# Substitutions in a minibinder against a Sphingomonas DUF1579 protein

The target is a DUF1579 domain-containing protein from an unclassified Sphingomonas, and the binder is an 82-residue minibinder.

Target sequence, possibly a single domain of the protein: MKPLLGRWEAEAVGPDGASTMQCTREFKPVLNGSYIQLSAVWVIGPNRQYEELALFGKGESGLIFHSYTSDGKRSNGVAASALDVDPHAIAFEADMPAGRARMVYWPAGDGAFFFAVESKTKKGWNRFMQHRYTPLPG

Starting binder sequence: GKLKAKPVASLGIDKDAVDEVVIDLDKKDSEGFYKAIIKVPGFEVEAVALFVPKKDYFVVYATNPSIPGFVVVLKKDLEPAN

Here is the predicted structure of the unmutated complex.
């Protein structure tokens, strides 16, 4: 996970031309370096945001994570392969009440990374979300 | 009641990966957002919908910070959900 360390932003303008969408992710070592913490924020207006806090740590067969979101839900996942996406991809799979998902990070050039979410189907992985995250100062 | 439509635009979320969007007009919160679901094959994305009167459409935002993005649904395309 070393390439993901730091603070990152994905930004877009809403369909009304005035709203901005801001997504931030921060990965940092915590608990004396035993875990990597993710802090994620998704802002959809001046008074509305959603938050995620997760810890990544060593499991039996590789990294695992536990995640808590501001809607009061939680999920967990395990490290997975995504060589079909990129040779340098960092990926995780999770069973969620909404379905089985794969979260995939890979290099986008210029110090950026892509982040995608894909759903498990009979035909394989169906990508339904992708953002490009660029580094923030700090 | 609940209404459904295909999205016509999106950002972050791929509108062509969306089977349908469901908006529950009976569940509006204090900020004017309706409860919604963005359905993709094999996964249901929890969402909220905001009506944009000047454009006569809804912007439907995912509410999970691991799945940031939105789709746009035209009011005229909404039909009853089963």
């Amino acid at each position: 996970m070393k390439p993901l360390l730091g603070r990152w932003e994905a930004e877009a303008v809403g369909p009304d031309g005035a709203s901005t969408m801001q997504c931030t992710r921060e990965f940092k070592p915590v608990l004396n370096g035993s875990y990597i913490q993710l802090s994620a924020v998704w802002v959809i207006g001046p008074n509305r945001q959603y938050e995620e806090l997760a810890l990544f740590g060593k499991g039996e067969s590789g990294l695992i994570f536990h995640s808590y979101t501001s809607d009061g839900k939680r999920s967990n996942g395990v490290a997975a392969s995504a060589l079909d996406v990129d040779p340098h991809a960092i990926a995780f799979e999770a069973d969620m009440p909404a379905g089985r998902a794969r979260m995939v990070y890979w290099p986008a050039g210029d110090g950026a990374f892509f982040f995608a979410v894909e759903s498990k189907t009979k035909k394989g992985w169906n990508r339904f979300m992708q953002h490009r995250y660029t580094p923030l100062p700090g | 009641g609940k209404l459904k439509a295909k999205p016509v635009a999106s950002l972050g979320i791929d509108k062509d990966a969306v089977d349908e969007v469901v908006i529950d007009l009976d569940k509006k919160d204090s900020e004017g957002f309706y409860k919604a679901i963005i359905k993709v094959p094999g996964f249901e994305v929890e969402a909220v919908a905001l009506f944009v009167p000047k454009k006569d459409y809804f912007v439907v935002y995912a509410t999970n910070p691991s799945i940031p993005g939105f789709v746009v649904v035209l009011k005229k395309d909404l039909e009853p959900a089963n």

The site lies mostly on the target's β-strands and adjoining loops. It mixes hydrophobic residues, including Trp42, Tyr50, Met96 and Phe128, with charged ones such as Arg48, Asp71 and Lys73.

All structures and outcomes here are computed predictions, not measurements. Each variant is compared with its parent, the best design up to that point.

## 1. E31R

Binder loop residue Glu31 forms a salt bridge with target Arg48. In this binder, E31R is predicted to be detrimental to binding. Arg31 hydrogen-bonds to the backbone of target Asn47 but lies close to Arg48, probably turning attraction into repulsion. The starting design remains the parent.

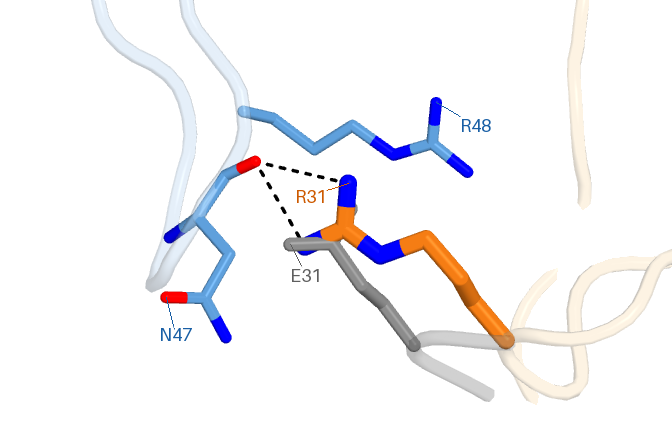
E31R beside target Asn47 and Arg48, with the old side chain in gray, the new one in orange and target residues in blue. The close-ups each come from a single predicted structure, whose polar contacts are dashed; the discussion ignores those that don't recur across predictions.

## 2. D14W

Binder loop residue Asp14 rests against target Phe128, and their backbones are hydrogen-bonded. The likely effect of D14W is stronger predicted binding. Trp14 keeps these interactions and also reaches target Arg127 and Gln130, although binder Glu44 loses its backbone bond to target Ala98. The gain may come from wider packing or from removing the negative charge. D14W is carried forward.

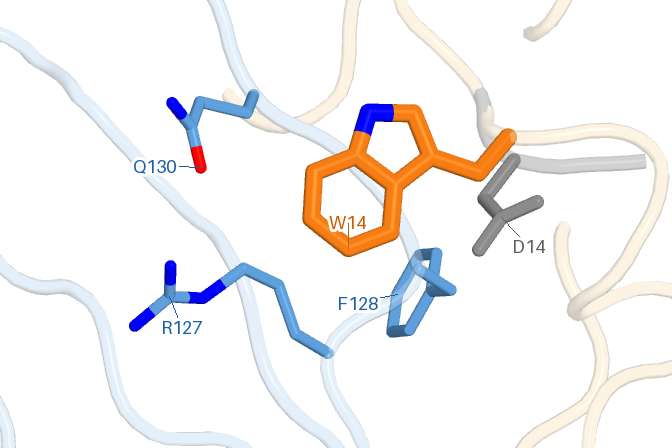
D14W with target Arg127, Phe128 and Gln130.

## 3. A9G + E46D

Binder Ala9, in strand 2, touches target Pro15, while binder Glu46, in strand 5, pairs with target Lys73 near the like-charged Asp71. In the A9G + E46D variant, modelled binding is about as strong as in the parent, which is retained. Gly9 has no stable contact, and Asp46 meets the same attraction and repulsion as glutamate, suggesting that a shorter acid changes little.

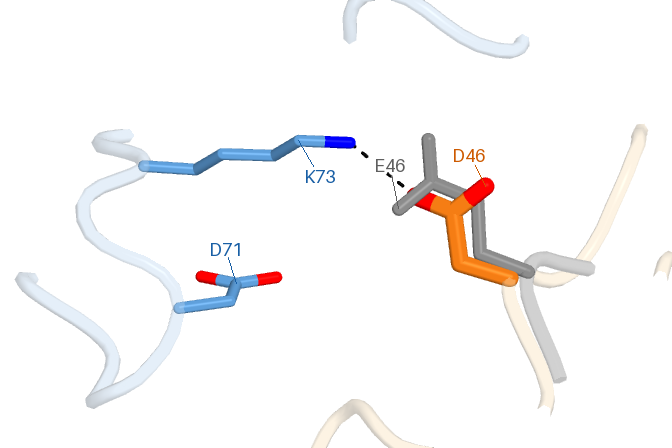
E46D with target Asp71 and Lys73.

## 4. I67V

Binder loop residue Ile67 lies against target Val117, Phe128 and Met129. I67V yields a binder expected to grip about as firmly as the parent, and is not kept. Val67 gives up Met129, while the backbone of binder Pro65 gains a hydrogen bond to target Arg25. The smaller side chain apparently covers enough of this hydrophobic patch.

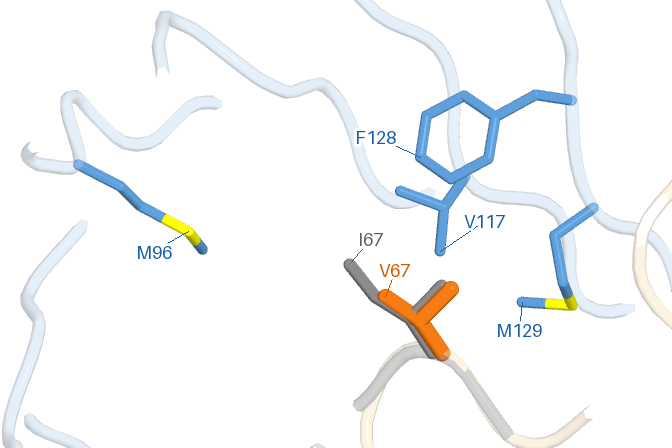
I67V with target Met96, Val117, Phe128 and Met129.

## 5. D29L

Binder loop residue Asp29 forms a salt bridge with target Arg48. D29L is notable for severely impairing predicted binding, and the parent stands. The variant cannot be placed reliably on the target, so its contacts are unknown. Leucine cannot pair with arginine, which suggests that this salt bridge is an important anchor.

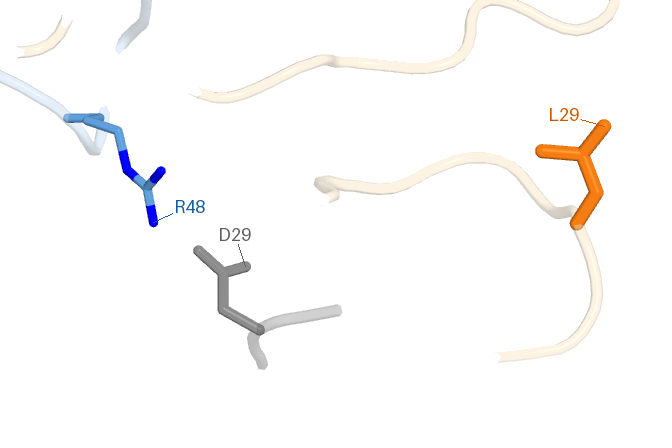
D29L near target Arg48, with the variant overlaid on the parent's pose.

## 6. G12V + T63W

In the binder's loops, Gly12 shares a backbone hydrogen bond with target Gln130, and Thr63 touches target Tyr50. Together, G12V + T63W are predicted to be detrimental and are not kept. Val12 adds packing with target Met129 and His131, and Trp63 with Ile44 and Arg48. However, binder Phe33, Tyr61 and Pro65 lose contact with target Ile44, Trp42 and Glu51, respectively. Bulk at either position may disturb the surrounding fit.

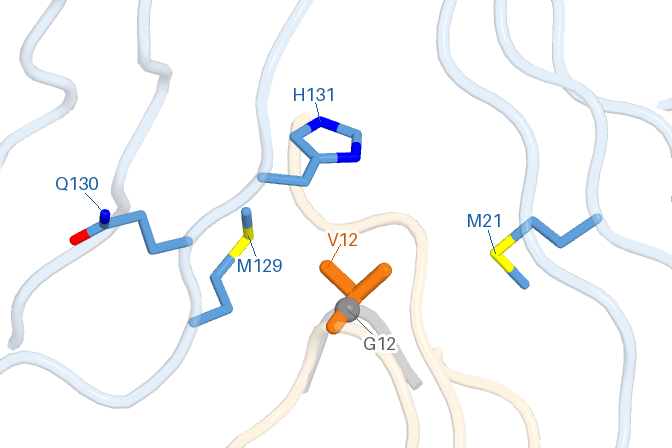
G12V with target Met21, Met129, Gln130 and His131.

## 7. V40L

Binder Val40, in strand 4, sits against target Phe128. The expected effect of V40L is weaker binding, so valine stays. Leu40 still meets Phe128, but binder Val45 loses that ring and binder Ile67 loses target Val117. The longer side chain probably crowds a closely fitted hydrophobic cluster.

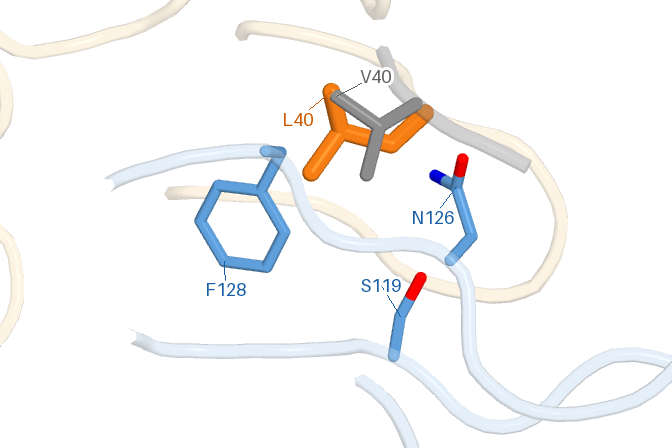
V40L with target Ser119, Asn126 and Phe128.

## 8. I13F

Binder loop residue Ile13 only grazes target Phe128 and Met129. In the I13F variant, computed binding is about as strong as in the parent, which is retained. Phe13 settles against Phe128 and binder Pro68 regains target Met129, but binder Tyr61 loses target Trp42. These changes may offset one another.

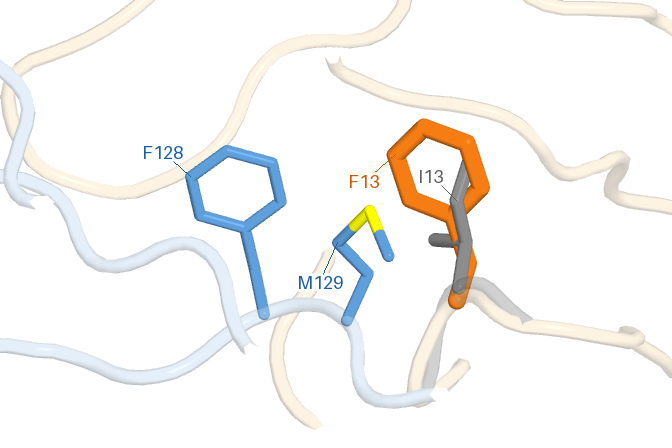
I13F with target Phe128 and Met129.

## 9. L11S + V72K

Binder Leu11, in strand 2, contacts target Ala12 and Met21, and binder Val72, in strand 7, just brushes target Pro15. L11S + V72K yields a binder predicted to grip far more firmly than the parent.

Ser11 makes only slight contact with target Val13, whereas Lys72 lies along Pro15 and hydrogen-bonds to its backbone. Binder Val59 and Tyr61 also reach Pro15, the latter leaving target Trp42, and binder Glu44 recovers its backbone bond to target Ala98. The small serine may let this target loop settle closer while the lysine secures it, but their contributions cannot be separated. Both are carried forward.

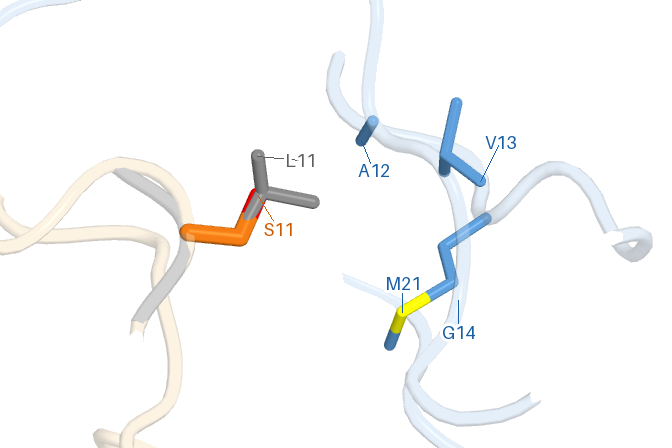
L11S with target Ala12, Val13, Gly14 and Met21.

## 10. E46R + V48Q

In binder strand 5, Glu46 pairs with target Lys73 near Asp71, and Val48 lightly touches target Ile44, Arg48 and Tyr50. E46R + V48Q is of interest because it impairs predicted binding, leaving the parent in place.

Arg46 forms a salt bridge with target Asp71, hydrogen-bonds to Thr69 and lies against Lys73. Binder Gln48 hydrogen-bonds to target Arg48 and Tyr50. Elsewhere, binder Gly12 and Trp14 lose their backbone bonds to target Gln130 and Phe128, which may outweigh the new polar contacts.

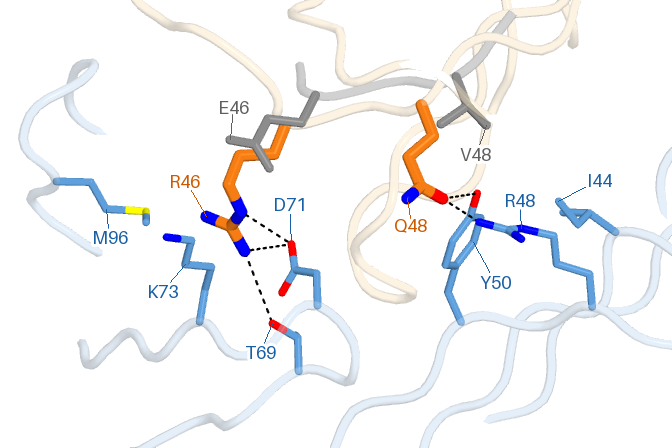
E46R + V48Q with target Ile44, Arg48, Tyr50, Thr69, Asp71 and Lys73.

## 11. F43Y

Binder Phe43, in strand 5, nestles among target Met96, Ala98, Gly99, Ala101 and Ser119. Applied to this parent, F43Y is predicted to be roughly neutral and is not kept. Tyr43 loses Ala101 and Ser119, and the backbone bonds of binder Gly12 and Trp14 are lost. New contacts, including a hydrogen bond from binder Ser11 to target His131, may compensate.

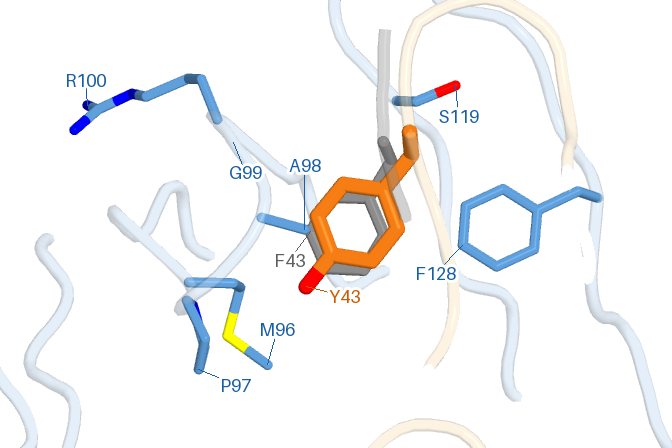
F43Y with target Met96, Ala98, Gly99, Ser119 and Phe128.

## 12. E44K + Y61E

Binder Glu44, in strand 5, shares a backbone hydrogen bond with target Ala98. Binder Tyr61, in strand 6, covers target Pro15, Met21 and Ile44. The likely effect of E44K + Y61E is much weaker predicted binding, and the parent stands. No dependable bound arrangement emerges to explain this. Placing an acid on a nonpolar patch is a plausible cause, but the charge reversal at binder position 44 may also contribute.

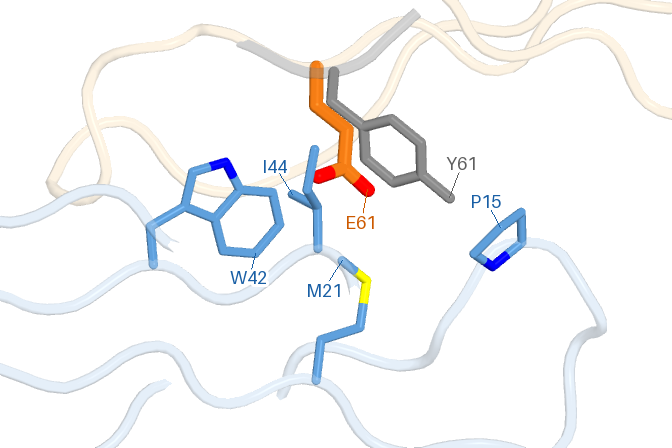
Y61E near target Pro15, Met21, Trp42 and Ile44, with the variant overlaid on the parent's pose.

## 13. W14N + E46R

Binder Trp14 contacts target Arg127, Phe128 and Gln130, with a backbone bond to Phe128. Binder Glu46 still pairs with target Lys73 beside Asp71. In the W14N + E46R variant, modelled binding is stronger than in the parent.

Asn14 keeps the packing and backbone bond with Phe128. Arg46 again engages target Thr69, Asp71 and Lys73, but unlike in variant 10, the backbone bonds of binder positions 12 and 14 survive. Pairing with Asp71 may pay off when those bonds hold, although neither substitution is tested alone. Both are carried forward.

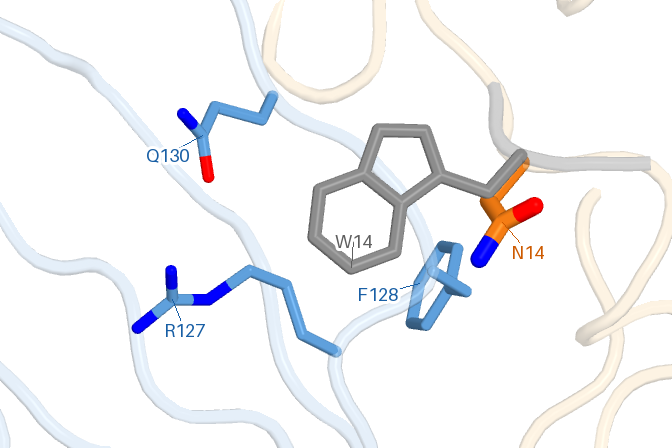
W14N with target Arg127, Phe128 and Gln130.

## 14. P41V

Binder loop residue Pro41 touches target Asn126, and its backbone hydrogen-bonds to target Ser119. P41V yields a binder expected to grip less firmly than the parent, so proline stays. Val41 keeps the hydrogen bond but contacts target Thr121 in place of Asn126, and binder Arg46 loses its bond to target Thr69. Proline's rigidity may help shape this loop.

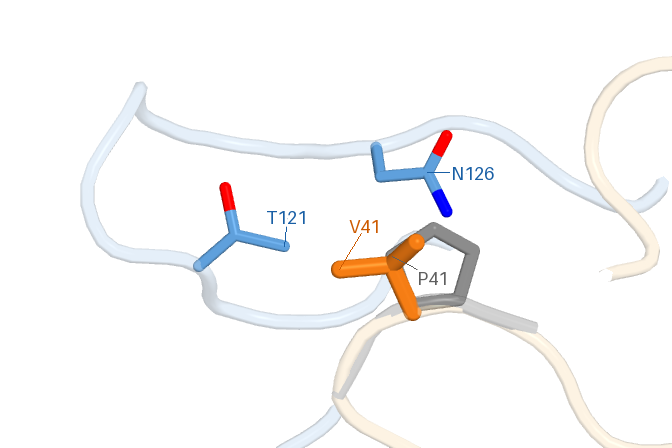
P41V with target Thr121 and Asn126.

## 15. T63W + K72M

Binder Thr63 touches target Tyr50, and binder Lys72 lies along target Pro15, bonding to its backbone. T63W + K72M is notable for impairing computed binding, and is not kept.

Trp63 spreads across target Met21, Trp42, Ile44, Arg48, Gln49 and Tyr50, while Met72 touches Pro15 without the hydrogen bond. Binder Phe43, Glu44 and Arg46 lose interactions with target Phe128, Ala98 and Thr69, respectively. Crowding by tryptophan, the missing lysine bond or both could be responsible.

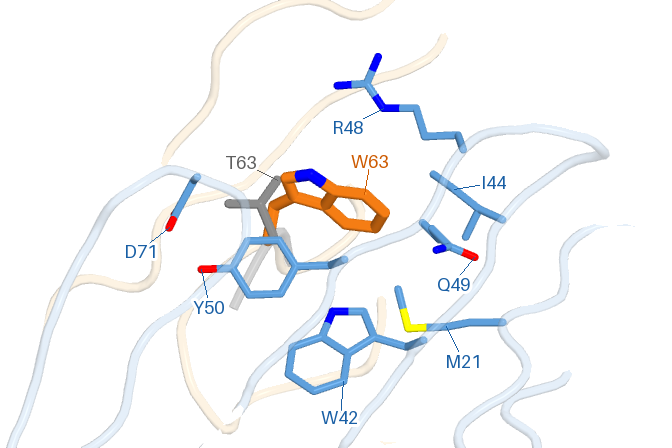
T63W with target Met21, Trp42, Ile44, Arg48, Gln49 and Tyr50.

## 16. E31P + R46Q

Binder Glu31 pairs with target Arg48, while binder Arg46 pairs with target Asp71 and contacts Thr69 and Lys73. In this binder, E31P + R46Q is predicted to be detrimental, and the parent stands. Pro31 has no lasting contact, and Gln46 only skims Lys73. A new hydrogen bond from binder Ser30 to target Arg48 apparently cannot make up for the lost salt bridges, whose separate costs are unknown.

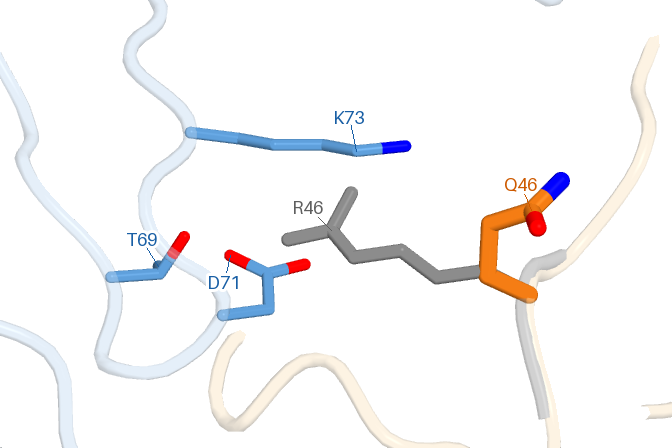
R46Q with target Thr69, Asp71 and Lys73.

## 17. A17F + F43Y

Binder loop residue Ala17 touches target Phe128, and binder Phe43 contacts target Met96, Ala98, Gly99, Ala101 and Phe128. The expected effect of A17F + F43Y is weaker binding, so neither is kept.

Phe17 extends to target Asn126 and Arg127, and Tyr43 adds Ser119, but binder Asn14 loses its packing with Phe128. Since F43Y alone is roughly neutral, crowding by Phe17 seems the likelier cause, although that comparison uses an earlier parent.

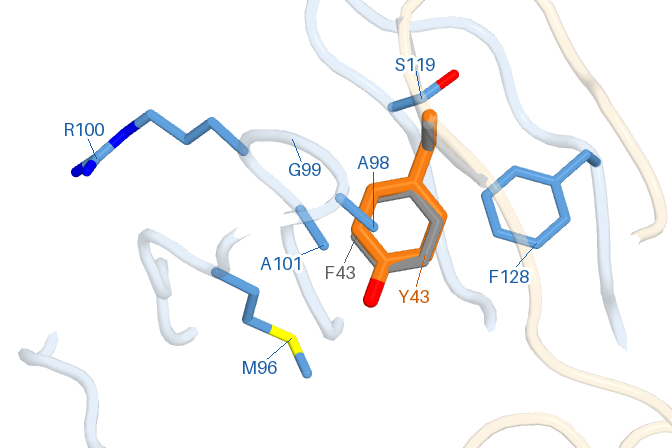
F43Y with target Met96, Ala98, Gly99, Ala101, Ser119 and Phe128.

## The best design and what the target favors

The best design differs from the start by L11S + D14N + E46R + V72K. It is predicted to bind far more strongly, with a confidently modelled interface.

Final binder sequence: GKLKAKPVASSGINKDAVDEVVIDLDKKDSEGFYKAIIKVPGFEVRAVALFVPKKDYFVVYATNPSIPGFVKVLKKDLEPAN

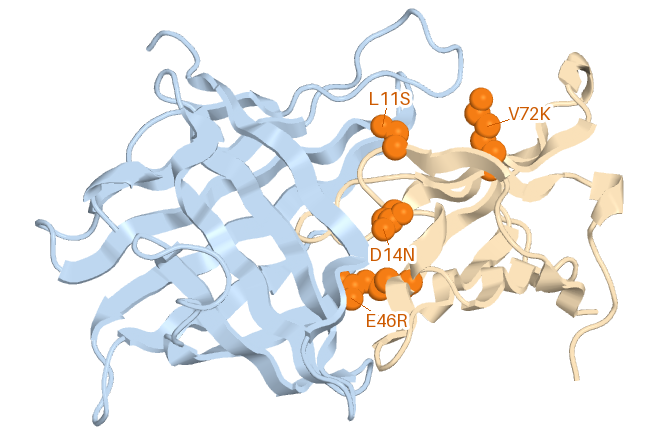
The final complex, with the target in pale blue, the binder in pale orange and side chains that differ from the start as orange spheres.

The predictions favor a closely fitted hydrophobic surface. Binder Ala17, Val40, Phe43, Val45 and Ile67 surround target Phe128, while binder Thr63, Pro65 and Pro68 cover the region around target Tyr50 and Trp42. Valine at binder position 67 and tyrosine at 43 appear tolerated individually. Backbone hydrogen bonds from binder positions 12, 14, 41 and 44 border this surface, with proline preferred to valine at 41 and an uncharged residue apparently suiting 14.

They also favor complementary polar groups: acids at binder positions 29 and 31 facing target Arg48 and, alongside Asn14, arginine at 46 facing target Asp71. Near target Pro15, the favored binder combines a small Ser11 with a hydrogen-bonding Lys72 and keeps the aromatic Tyr61.

The predictions argue against removing the acids facing target Arg48, lengthening binder Val40, or combining E44K + Y61E. Larger side chains at binder positions 12, 17 and 63 also look risky, though they are tested only in pairs of substitutions. On this target, their extra local contacts come with losses elsewhere and weaker predicted binding.